Mutating a nanobody against a VRR-NUC domain-containing protein

The binder covers a patch of a VRR-NUC domain-containing protein made of a short beta strand, two helices and the loops around them. One helix presents acidic glutamates, while the other joins the strand in presenting a cluster of largely hydrophobic side chains. The binder is a nanobody of 125 residues that reaches this surface mainly through its CDR1 and CDR3 loops. All structures and outcomes here are computed predictions, plausible but not checked by any measurement.

Target sequence: MGMRGQYKNKRDLNEPEIFAELRAYGLSVYSMDRPADALVGFMGRSYLVEVKGLKGKLTTPQETFLEGWKGDFTILRTVEDAASFARAVRAGGPVKFVEHRGVIS

Starting nanobody: QVQLQESGGGLVQAGGSLRLSCAASGRTRIIKIIGWFRQAPGKEREFVATINWGDGSTYYTDSVKGRFTISRDNAKNTVYLQMNSLKPDDTAVYYCAANLYYTPFGISEVDYSYWGQGTQVTVSS

Folding the sequences together gives this model.
């Protein structure tokens, strides 16, 4: 019984595990209130990261922010998403489109 | 807030061509990426192609490379999917979808916030 089982609905809350996975890949993670849940850094680049449940959608305020935003913004829903994102970030450069679990040829 | 409408589907013989359109309306300024997905009977919906609304860059799934071309018109509210050398395996309902942010996960359907209702493409042998 891990400490994860003490939290609310396990489908809705993966933020601590997601951030831990990003850090395990050597990325910096700075928690924020807005415009996203975290600012993630690696090798001179910064990324906005939002954590949501498996079916979570953008809110109206988030859509408004994104209308003017021209940088990266990524929603992570699972620890596997975090690992895939971290691998893409560590590869550097423009990221080829990647399914959350793997590789796009 | 965004409405997407596909058109241009139909019945075509193998080796033929079709051009699909995806017309966007409403709050179109929030769109960052338009993608095409398709769903064949009994299968999960799969990624086909994307176009970046800002720089026009494109990406294709392997099974359509060299046969399909995604493009955007000068008005920037309509995206096209030109489908050449069609095969029976291309038979599916084709959906366009809008992603509101730039992400490494741009081919995953869960990243697309707004969806069209689909247009049927049937390729006969």

Residues are numbered sequentially along each chain, not by an antibody scheme. Each step mutates the best design so far and is compared with it.

Step 1 is T103N, in CDR3, where the binder's Thr103 rests against Thr74 of the target strand and hydrogen-bonds to it. Adding T103N to the binder is predicted to make binding weaker. The asparagine only grazes target Phe73 and Thr74, and the binder's neighbouring Pro104 and Phe105 trade some of their partners. Threonine probably suits this spot because its branched shape favors an extended backbone while its hydroxyl reaches a partner close by. The starting design stays.

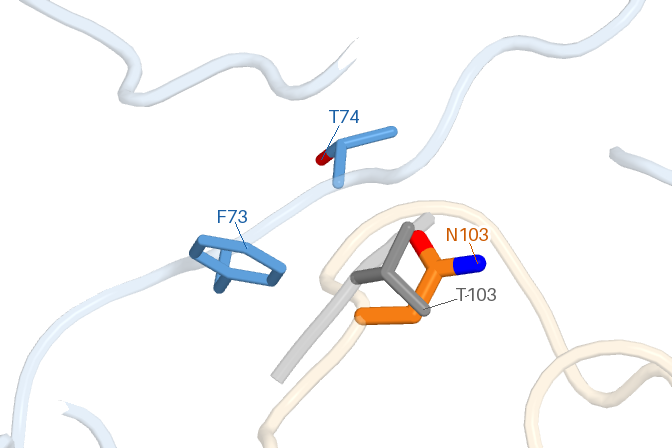
T103N beside target Phe73 and Thr74, with the old side chain in gray, the new one in orange and the target's residues in blue. Each close-up shows one of several predicted models, with close polar atoms joined by dashes; some don't hold up in repeat predictions, and the text doesn't count them.

Step 2 pairs G106R with S113E, both in CDR3. The binder's Gly106 just brushes target Phe97, and its Ser113 does the same to target Leu58. Versus the best design so far, the pair is predicted to bind better. Glu113 now lies against target Leu58, despite the like charge of target Glu63 nearby, while Arg106 only skims target Val98 and Glu99. A few contacts disappear, including a hydrogen bond from the binder's Arg27 to target Thr64. Added packing at 113 or a less flexible loop without glycine could help, but the two cannot be separated. Both mutations are carried forward.

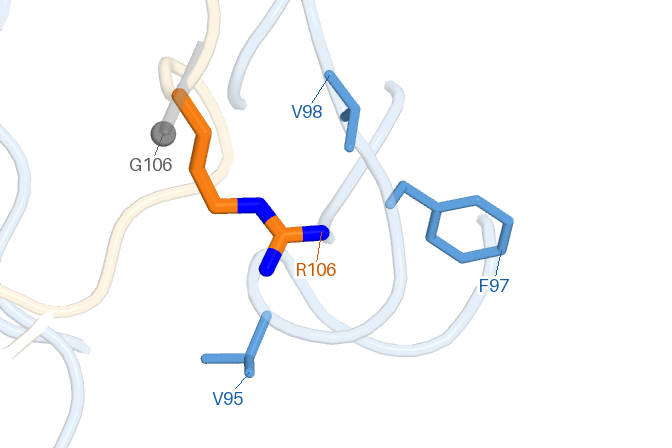
G106R with target Val95, Phe97 and Val98.

Step 3 is Y102K. In CDR3, Tyr102 lays its ring against target Lys70, and its backbone hydrogen-bonds to that of target Phe73. As a result of Y102K, a great deal of predicted affinity is lost. The lysine hardly reaches target Phe73 and Thr74, the backbone pairing is gone, and the binder's Thr103 loses its hydrogen bond too. The tyrosine ring may help seat this stretch against the strand in a way that a flexible, charged chain cannot. The mutation is dropped.

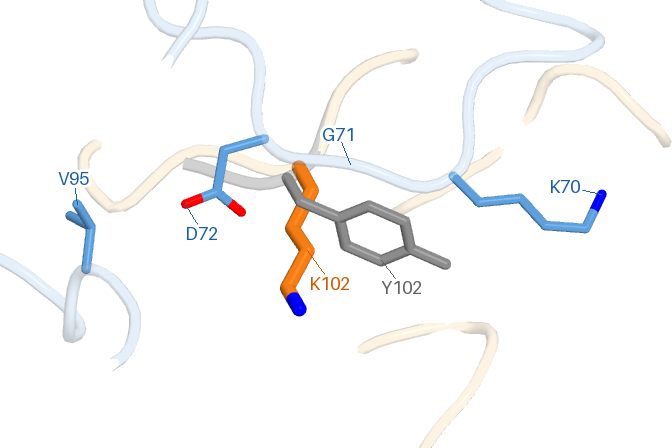
Y102K with target Lys70, Gly71, Asp72 and Val95.

Step 4 combines K32V in CDR1 with T103V in CDR3. The binder's Lys32 hydrogen-bonds to the backbone of target Leu66, and its Thr103 to target Thr74. The pair is predicted to make the nanobody a far looser binder than the best design so far. No reliable pose emerges, so there are no new contacts to read. A valine side chain can form neither hydrogen bond, which may be the cause, though the share of each mutation is unknown. Neither is kept.

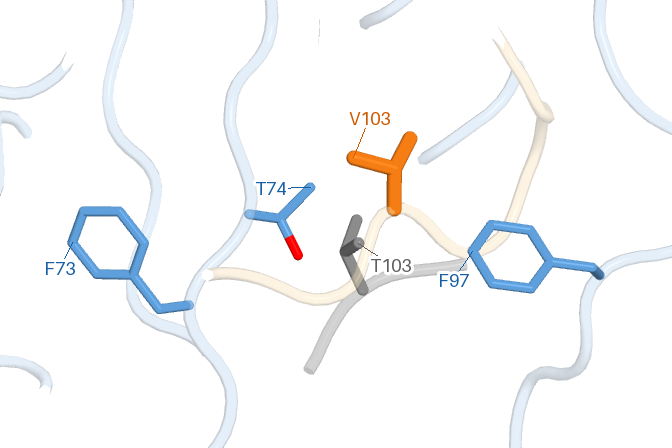
T103V with target Phe73, Thr74 and Phe97.

Step 5 makes K32R and D111T. The binder's Lys32 holds the backbone of target Leu66, and Asp111 in CDR3 forms a salt bridge with target Arg101. In the prediction, this variant looks like a much worse binder than the best design so far. Arg32 hydrogen-bonds to the backbones of target Leu66 and Trp69, and CDR2 gains contact with target Phe97, but Thr111 has no lasting partner. Since arginine preserves the lysine's bond, the missing salt bridge is the more natural suspect, although this step does not isolate it. Both are dropped.

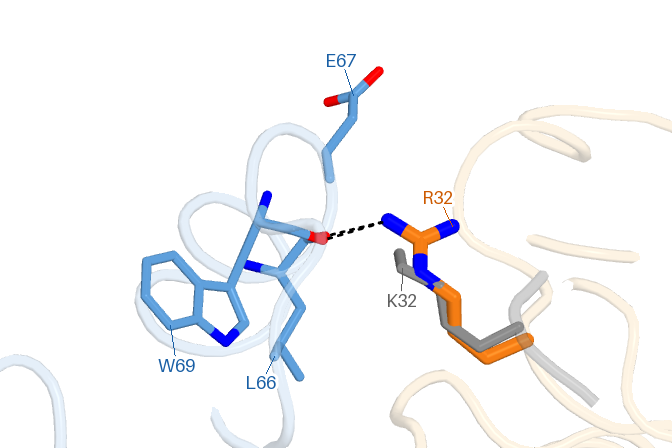
K32R with target Leu66, Glu67 and Trp69.

Step 6 is R27Y, in CDR1, where Arg27 lies along Glu67 of the target's acidic helix and forms a salt bridge with it. In the modelled complex, the R27Y variant is predicted to bind less favorably than the best design so far. The tyrosine still touches that glutamate and hydrogen-bonds to it, but the nanobody shifts on the target. A neutral hydroxyl seems a poor substitute for a positive charge beside this helix. Arg27 stays.

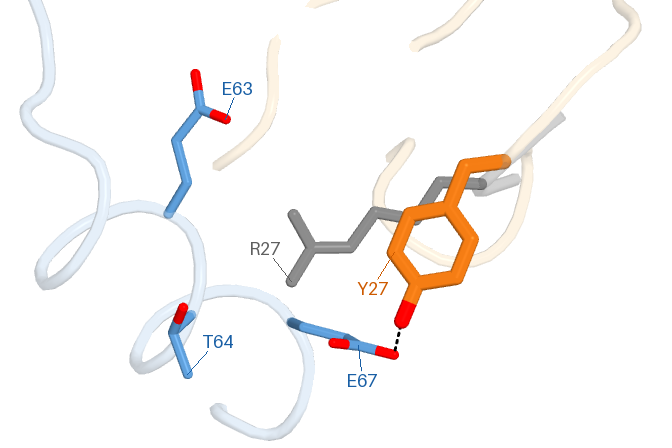
R27Y with target Glu63, Thr64 and Glu67.

Step 7 brings L100F and F105Y into CDR3. The binder's Leu100 sits against target Leu58 and Glu63. Its Phe105 nestles among target Thr74, Leu76, Asp81, Ser84 and Phe85, and also touches target Glu99, His100 and Arg101. Adding the pair is expected to make binding weaker. Phe100 keeps the leucine's partners, while Tyr105 stays between strand and helix but loses target residues 99 to 101. The pose moves, parting the binder's Tyr101 from target Leu58 and breaking the hydrogen bond from its Tyr114 to target Glu63. Extra bulk at either site could be responsible. Neither mutation is kept.

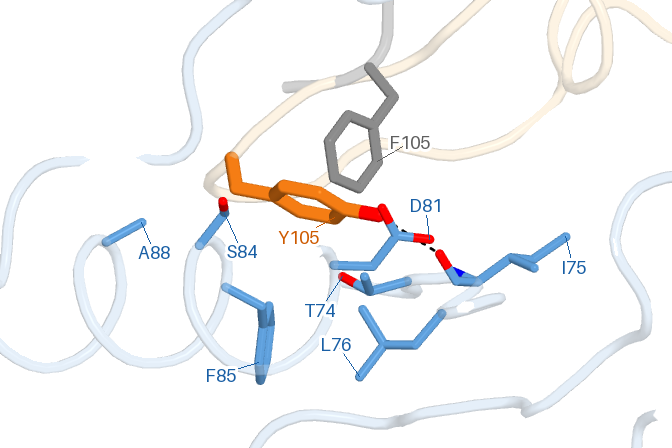
F105Y, with the old binder laid onto the new pose, among target Thr74, Leu76, Asp81, Ser84 and Phe85.

Step 8 is I107N with D111Y. In CDR3, Ile107 leans on target His100, and Asp111 pairs with target Arg101. Versus the best design so far, this variant is computed to bind far worse. The model cannot place the nanobody with confidence. Removing a hydrophobic contact and a salt bridge together may leave this part of the loop unanchored, but there is no dependable structure to confirm it. The pair is set aside.

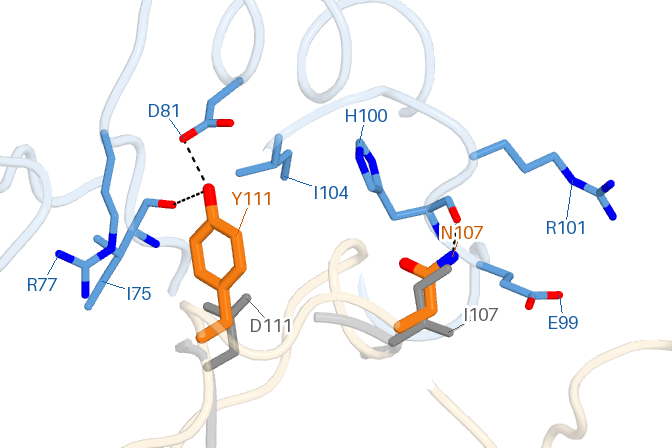
I107N and D111Y with target residues including Arg77, His100 and Arg101.

Step 9 makes F105G and E113I. The binder's Phe105 fills the hollow between the target's strand and helix, and its Glu113 touches target Leu58 close to target Glu63. As a result of these mutations, predicted affinity is lost. Gly105 merely grazes target Ala88, while Ile113 keeps the contact with target Leu58. In the shifted pose CDR1 gains contacts on and beside the acidic helix, but the binder's Thr103 loses its hydrogen bond. Emptying the hollow plausibly outweighs any relief of charge repulsion at 113, though the two effects are entangled. Both mutations are dropped.

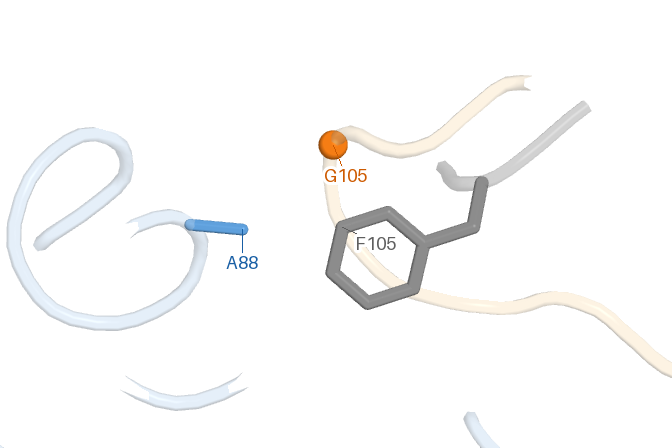
F105G near target Ala88, with the old binder laid onto the new pose.

Step 10 is V110L, at a CDR3 valine that rests on target Arg77. V110L is predicted to make the nanobody a looser binder than the best design so far. The leucine keeps that contact and adds a hydrogen bond to the same arginine through its backbone. The pose shifts, with gains along the acidic helix, while the binder's Pro104 leaves target Phe85. These contacts do not clearly explain the result. Val110 stays.

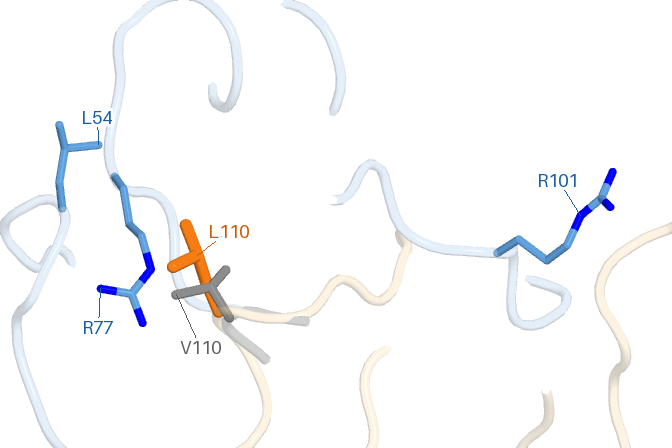
V110L with target Leu54, Arg77 and Arg101.

Step 11 is Y102D, replacing the binder's ring that lies against target Lys70 beside the backbone pairing with target Phe73. As modelled, the Y102D variant looks like a far worse binder than the best design so far. The backbone hydrogen bond survives, but the packing against the lysine goes and the pose moves. A new salt bridge between the binder's Asp55 and target Lys96 does not make up for it. With both charges faring badly here, the loss of the tyrosine is a likelier cause than the sign of the charge. The mutation is dropped.

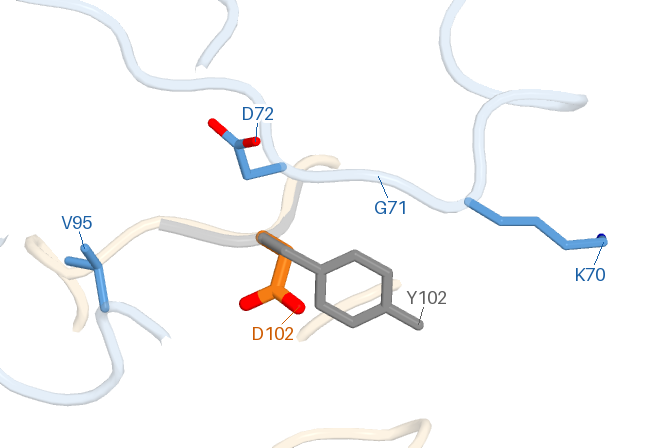
Y102D with target Lys70, Gly71, Asp72 and Val95.

Step 12 is D111H alone, at the binder's aspartate that pairs with target Arg101. In the modelled complex, the D111H variant is expected to bind much less favorably than the best design so far. The histidine makes only glancing contact with target Ile75, and the salt bridge is gone. As the pose shifts, the binder's Phe105 loses target Leu76 and Asp81, and its Val110 loses target Arg77. A small acidic residue here probably helps position the surrounding loop, which would also fit steps 5 and 8. Asp111 stays.

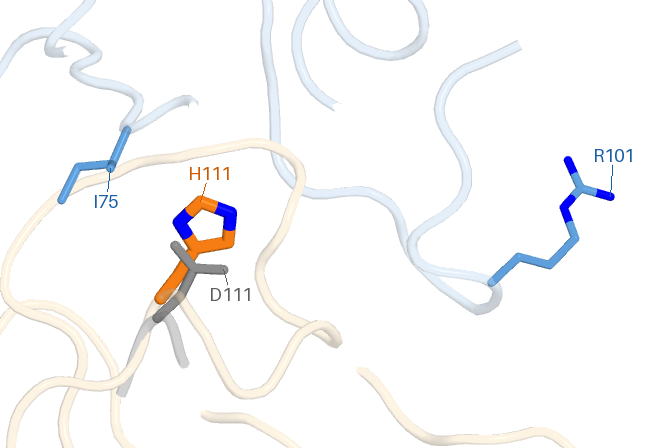
D111H with target Ile75 and Arg101.

Step 13 is Y102W, exchanging the binder's tyrosine at target Lys70 for a larger aromatic residue. Adding Y102W is expected to make binding much weaker. The tryptophan keeps the backbone bond to target Phe73 but no longer rests on the lysine, and a few contacts appear elsewhere. The contacts alone do not account for so large a loss. All three replacements give up the packing on target Lys70, which suggests that the site needs tyrosine's particular size and shape. Tyr102 stays.

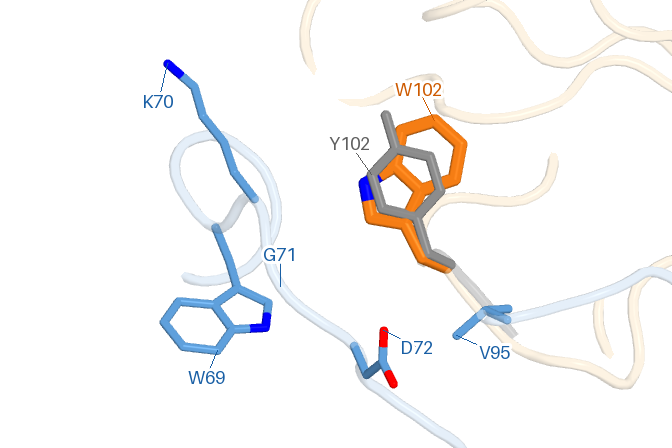
Y102W with target Trp69, Lys70, Gly71, Asp72 and Val95.

Step 14 combines L100Y and S108T in CDR3. The binder's Leu100 touches target Leu58 and Glu63, and its Ser108 touches target Arg101. Versus the best design so far, the pair is predicted to bind far worse. No trustworthy arrangement of the complex results. This variant and the one in step 7 both put a ring at binder position 100, hinting at limited room there, but each carries another mutation that could be the cause. Neither change is kept.

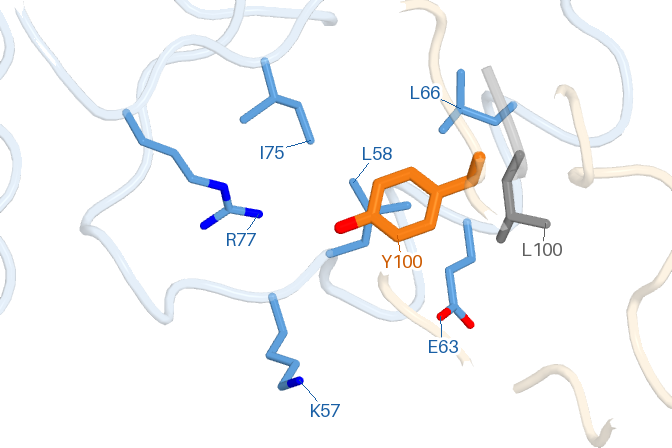
L100Y with target residues including Leu58, Glu63, Leu66 and Ile75.

Step 15 is F105R, at the binder's ring that sits among target Thr74, Leu76, Ser84 and Phe85. As a result of F105R, much of the computed affinity is lost. The arginine lies instead against target Asp81 and Arg77, forming a salt bridge with the first while facing the like charge of the second. The pose shifts, and the binder's Lys32 and Tyr101 both lose target Leu66. Together with the tyrosine and glycine variants, this suggests that the hollow prefers a plain hydrophobic ring, and that new polar contacts do not replace it. Phe105 stays.

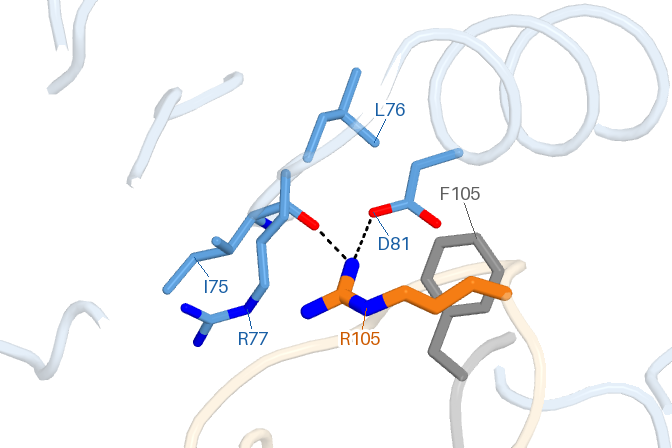
F105R, with the old binder laid onto the new pose, beside target Ile75, Leu76, Arg77 and Asp81.

Step 16 is P104I. In CDR3, Pro104 touches target Phe85, Pro94 and Glu99, and shares a backbone hydrogen bond with that glutamate. P104I is predicted to make the nanobody a tighter binder than the best design so far. The isoleucine settles against Phe85, Ala88 and Val89 of the target helix. It gives up the proline's loop contacts, and the binder's Tyr59 leaves target Val98. A larger, branched aliphatic side chain probably covers this hydrophobic face more fully. The mutation is carried forward.

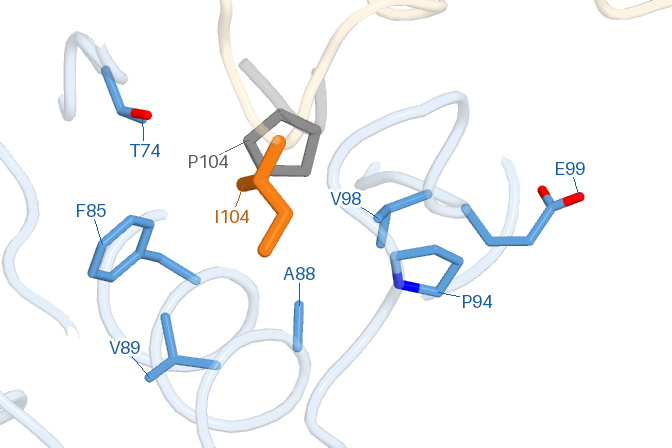
P104I with target residues including Phe85, Ala88, Val89, Pro94 and Glu99.

The best design overall carries P104I, G106R and S113E. It is predicted to bind better than the starting nanobody, with moderate confidence in the modelled interface.

Final nanobody: QVQLQESGGGLVQAGGSLRLSCAASGRTRIIKIIGWFRQAPGKEREFVATINWGDGSTYYTDSVKGRFTISRDNAKNTVYLQMNSLKPDDTAVYYCAANLYYTIFRISEVDYEYWGQGTQVTVSS

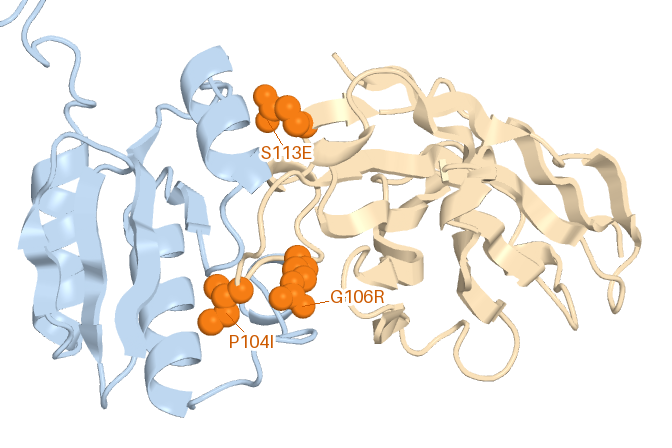
The whole final complex, with the target in pale blue, the binder in pale orange and the side chains that differ from the start as orange spheres.

The predictions favor a binder whose CDR3 pairs with the target strand and covers the hydrophobic surface on both sides. On one side, the binder's Leu100 and Tyr101 together cover target Leu58, Leu66, Phe73 and Ile75. Along the strand, the preferred binder residues are tyrosine at 102, against target Lys70, and threonine at 103, bonded to target Thr74. On the other side, they are a branched hydrophobic residue at 104 for the helix face and phenylalanine at 105 for the hollow by target Leu76 and Phe85.

Around this core, the predictions favor positive CDR1 residues facing the acidic helix, most clearly Arg27 opposite target Glu67. They also favor aspartate at binder position 111, although its salt bridge is not among the final design's contacts. The binder's Arg106 and Glu113 are supported only as a pair. The changes the predictions disfavor are a charge or a larger ring at 102, asparagine at 103, arginine at 105, leucine at 110 and, less certainly, an aromatic residue at 100. Extra contacts at the rim are not expected to repay a disturbed CDR3 core.